Engineer: The target is a bacterial 8-oxo-dGTP diphosphatase: MSINHSIAGIVRRDGKFLIAKRKPGGALSEKWEFPGGKVEQGETDREAIIREWDEEFRIDVEPGVFICSGTFSHKGKDFLLSAYEVTLLSENFQLLEHTEIQWKTMDTIEKMDVADSDRGLFSQIKEFYSLN

The starting minibinder is: QTPQELLQELEDGGNDEIMETLAKQFKKILRQNGNYFSEESEKEMREIMEKNGIDSDFSAEELFEFARLLSAKIQIIRKKKKKQQ

Analyst: All structures and binding outcomes here are predictions from modeled complexes, not measurements.

Engineer: What does Q75H do, in the binder's fourth helix?

Analyst: Predicted binding is essentially unchanged. Neither the glutamine nor the histidine version docks in a reliable position, so there are no contacts to compare. The starting design remains the parent sequence.

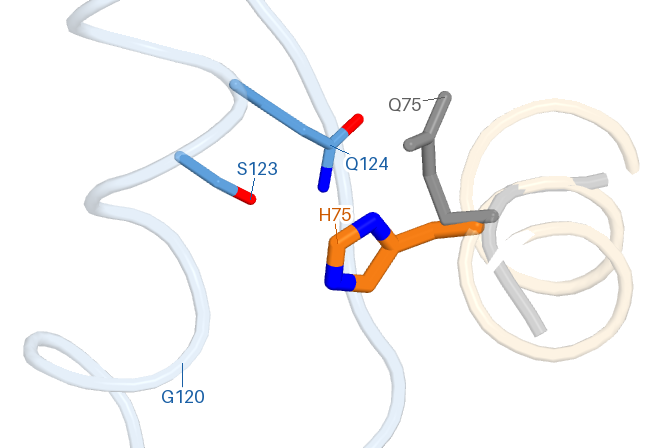
Q75H near target G120, S123 and Q124, with the old side chain gray, the new one orange and target residues blue. These views use one predicted model apiece and draw its polar contacts as dashes; the description keeps to bonds found in a majority of the models.

Engineer: How about R31F, N35H and S71H together?

Analyst: That is a predicted loss. The changes put rings into helix 2, the following loop and helix 4, but the binder's placement stays uncertain and none can be blamed individually.

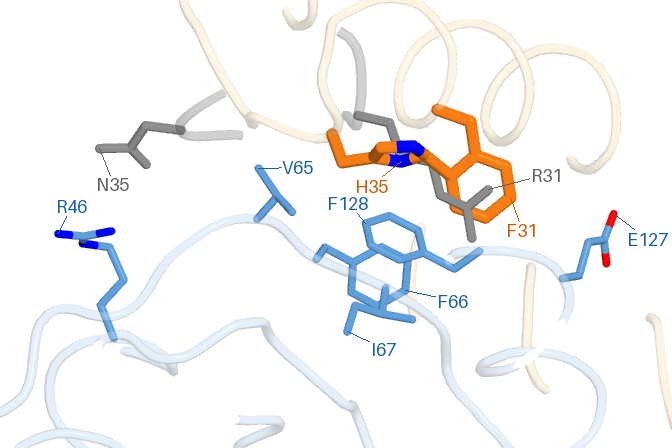
R31F and N35H with target R46, V65, F66, I67, E127 and F128.

Engineer: And Y36F, in that loop?

Analyst: The predicted effect is neutral. Removing the hydroxyl while keeping the ring leaves the binding mode unresolved, and the tyrosine stays.

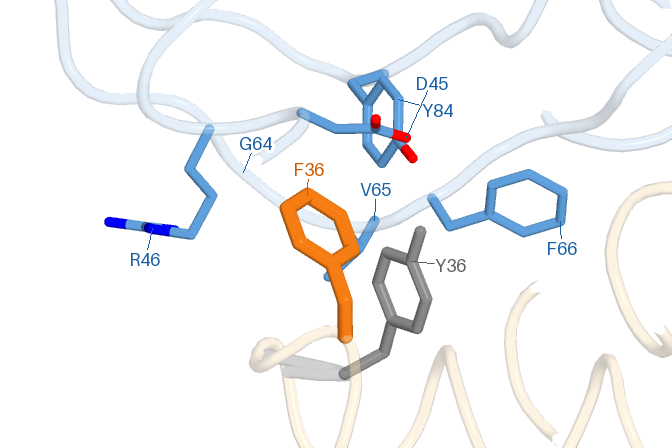
Y36F with target D45, R46, G64, V65, F66 and Y84.

Engineer: What happens with R31K, N35W and A72Q?

Analyst: This mutant is predicted to bind worse. It keeps the positive charge at binder position 31 and enlarges the other two side chains, but no trustworthy complex emerges to show which change matters.

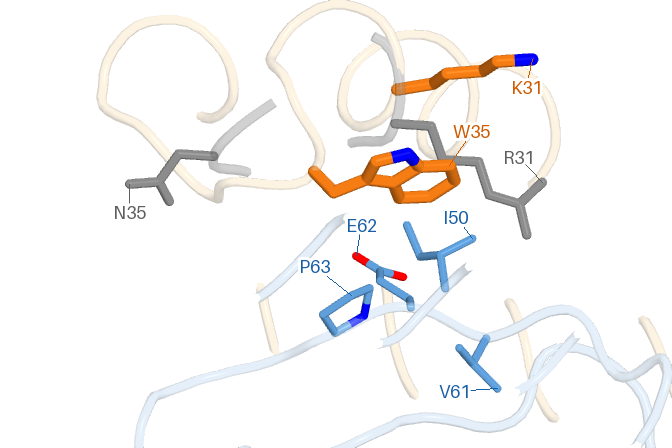
N35W and R31K near target I50, V61, E62 and P63, with the old binder overlaid on the new pose.

Engineer: What about A72L alone?

Analyst: Predicted affinity decreases. This spot in helix 4 may have little room for anything larger than alanine, though without a dependable pose that is a guess.

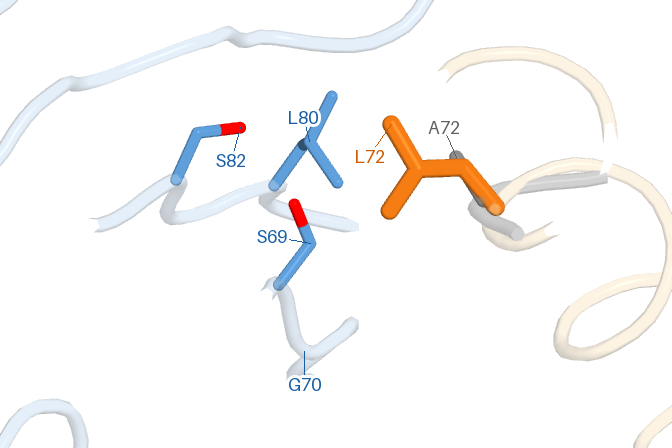
A72L near target S69, G70, L80 and S82, with the old binder overlaid on the new pose.

Engineer: How does R31I fare?

Analyst: The predicted effect is negative. A branched hydrocarbon replaces a long, charged hydrogen-bond donor in helix 2, but the docking is too uncertain to say why that hurts.

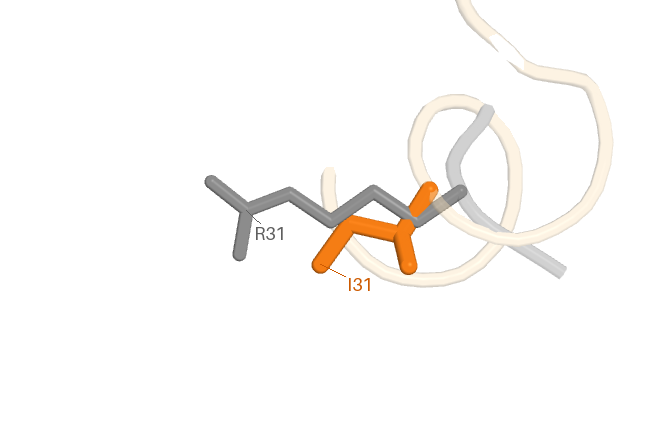
R31I, with the old binder overlaid on the new pose and no target residue close enough to draw.

Engineer: What does Y36V give?

Analyst: A predicted loss. Since phenylalanine is tolerated here, the aromatic ring may matter more than the hydroxyl, although no reliable contacts back that up.

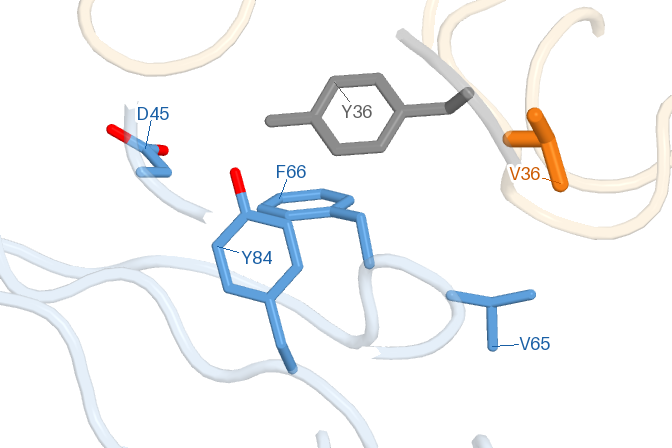
Y36V with target D45, V65, F66 and Y84.

Engineer: Suppose helix 4 takes E61D, R68I and A72V.

Analyst: Then the binder is predicted to bind worse. An acid is shortened and two branched hydrophobic side chains arrive, with no settled pose to separate their effects.

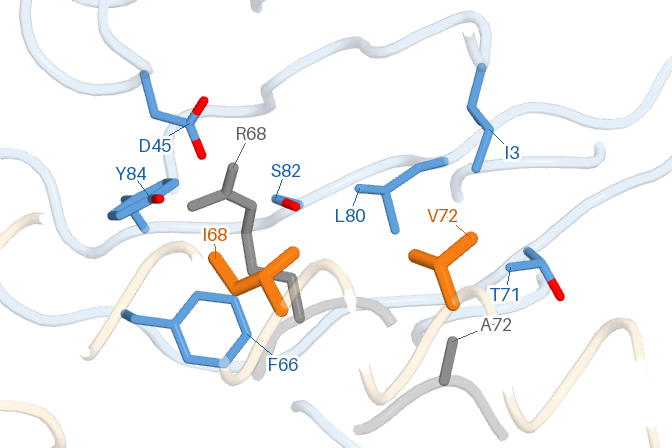
R68I and A72V with target I3, D45, F66, T71, L80, S82 and Y84.

Engineer: And R68S by itself?

Analyst: Predicted affinity falls. Serine removes the charge and most of the side chain's length, and the binder still has no convincing placement. The parent sequence is still the starting design.

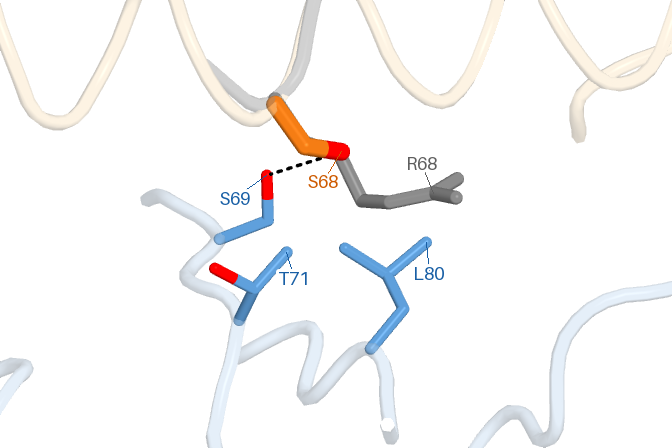
R68S near target S69, T71 and L80, with the old binder overlaid on the new pose.

Engineer: What about R68Q?

Analyst: That is a large predicted gain, and this mutant becomes the parent sequence. Where the arginine version has no reliable pose, binder Q68 hydrogen-bonds to target D45, S82 and Y84 and rests against target L80. Its neutral amide can both donate and accept hydrogen bonds, which suits an acid and two hydroxyls. Plausibly serine is too short to reach them, isoleucine cannot bond to them, and arginine is too long or too limited as a donor only.

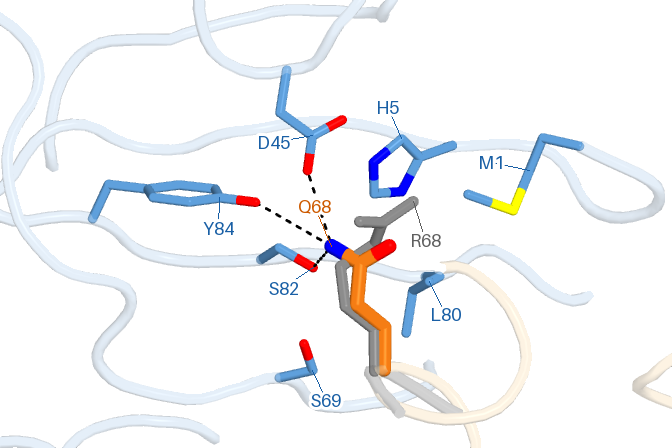
R68Q with target M1, H5, D45, S69, L80, S82 and Y84.

Engineer: From there, what does Q68M do?

Analyst: The predicted effect is negative, so glutamine stays. Methionine lies against target H5, F66 and L80, but all three hydrogen bonds disappear, and binder Q4 loses its contact with target S2. The two side chains are similar in size, which suggests that filling the space is not enough and the polar tip matters.

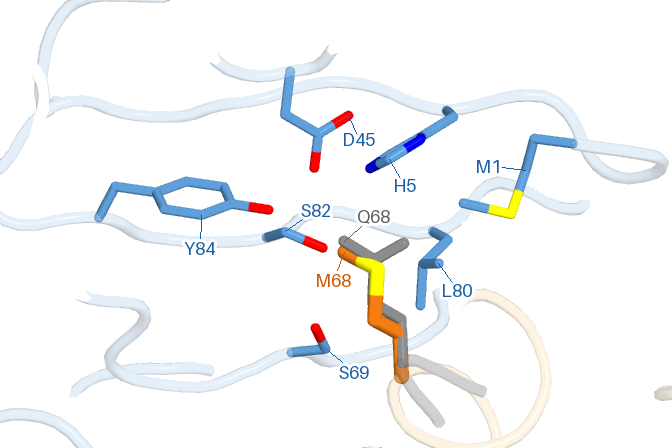
Q68M with target M1, H5, D45, S69, L80, S82 and Y84.

Engineer: How does R31H compare with the parent sequence?

Analyst: It is predicted to bind better, and it is carried forward. Like arginine, histidine hydrogen-bonds to the backbone of target F66 and I67 and touches target F128, but it also packs against target I67. A compact polar ring probably suits this mix of exposed backbone and hydrophobic side chains.

Elsewhere, binder F64 picks up contact with target F66, and the backbone of binder S71 bonds to target Q124. Binder Q4 loses target S2 and binder Q68 loses its bond to target Y84, so the benefit may partly reflect a wider adjustment of the interface.

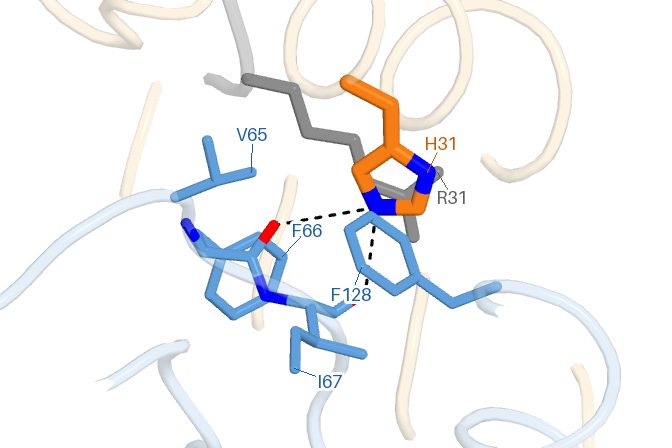
R31H with target V65, F66, I67 and F128.

Engineer: And F37H, in the loop after helix 2?

Analyst: Predicted affinity holds about level, and the change is not kept. Neither ring makes lasting contact with the target, which fits the lack of effect.

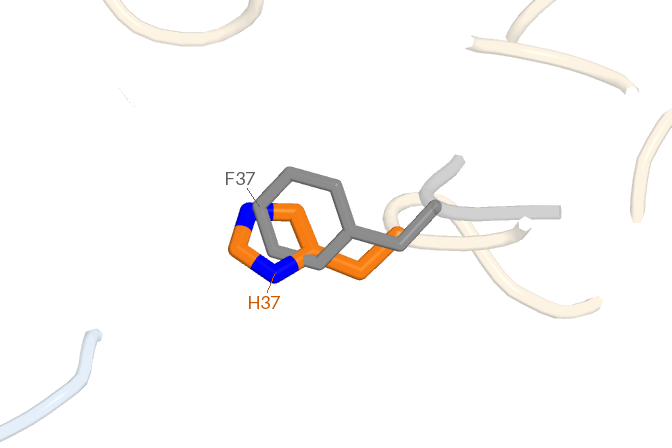
F37H, with no target residue close enough to draw.

Engineer: What does Y36V do in this parent sequence?

Analyst: It gives a predicted loss here too. Binder Y36 lies against target R46, whereas valine keeps no consistent contact. An aromatic face is a good partner for arginine, and valine is probably too short to substitute. Tyrosine stays.

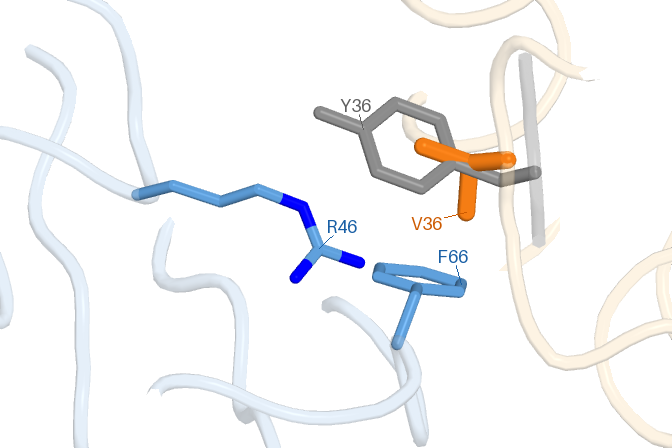
Y36V with target R46 and F66.

Engineer: What about G34P, F37H and K73Q together?

Analyst: Predicted affinity increases, and all three enter the parent sequence. In the binder's loop, G34 only grazes target V65, while proline packs against it and makes a backbone hydrogen bond to target R46. Proline may also stiffen the loop. Binder positions 37 and 73 have no persistent target contact before or after, and F37H alone is neutral. That makes G34P the likeliest contributor, but no mutant separates it from the others.

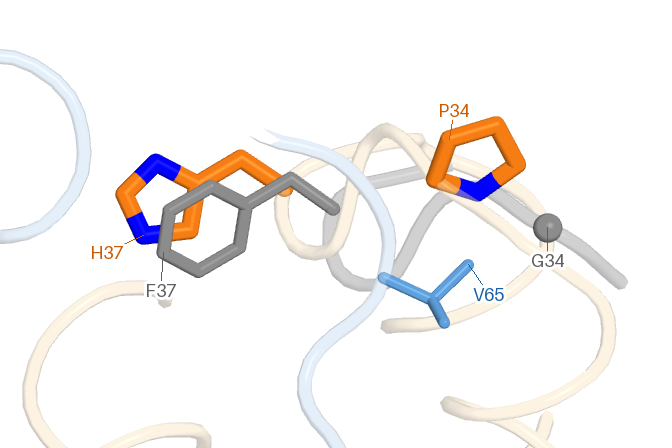
G34P and F37H with target V65.

Engineer: And S71N, in helix 4?

Analyst: This mutant is predicted to bind worse, so serine stays. Asparagine keeps serine's contact with target F66 and its hydrogen bonds to target Q124 and the target S69 backbone. However, it loses the packing against S69 and the bond from its own backbone to Q124. Binder A72 also loses its backbone-to-backbone bond with target S69. The larger side chain likely nudges the helix away from the target.

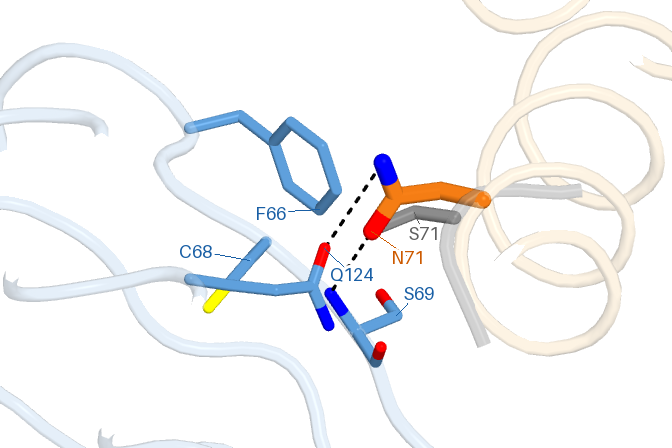
S71N with target F66, C68, S69 and Q124.

Engineer: Which design comes out best overall?

Analyst: The one carrying R31H, G34P, F37H, R68Q and K73Q. It shows a large predicted gain over the start and has a confidently modeled interface.

Its sequence is: QTPQELLQELEDGGNDEIMETLAKQFKKILHQNPNYHSEESEKEMREIMEKNGIDSDFSAEELFEFAQLLSAQIQIIRKKKKKQQ

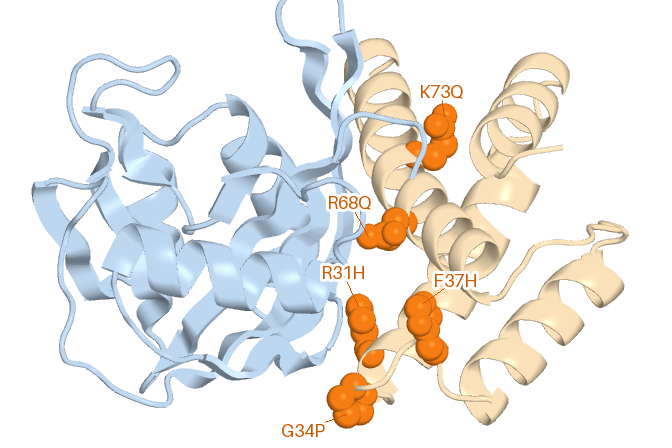
The whole final complex, with the target pale blue, the binder pale orange and side chains that differ from the start as orange spheres.

Engineer: So what does this target want from a binder?

Analyst: The predictions favor a neutral amide of glutamine's length at binder position 68, which in the final complex bonds to target D45 and S82. They also favor small residues nearby, with binder S71 and A72 sitting close against the target strand at S69. Target F66 is a hydrophobic hub, contacted by binder L30, F64, Q68 and S71.

At binder position 31, they favor a polar ring that bonds to the backbone of target I67 and packs against I67 and F128. In the loop, they favor an aromatic at 36 against target R46, and probably proline at 34 against target V65. Binder Q4 and K27 add hydrogen bonds to target S2 and Q124, and binder R78 forms a salt bridge with target E127, though no mutant tests those positions.

The changes to avoid, on these predictions, are arginine, serine or methionine at 68, a larger side chain at 71 and valine at 36. Bulk at 72 and isoleucine at 31 also look unfavorable, but that evidence comes only from designs without a reliable pose.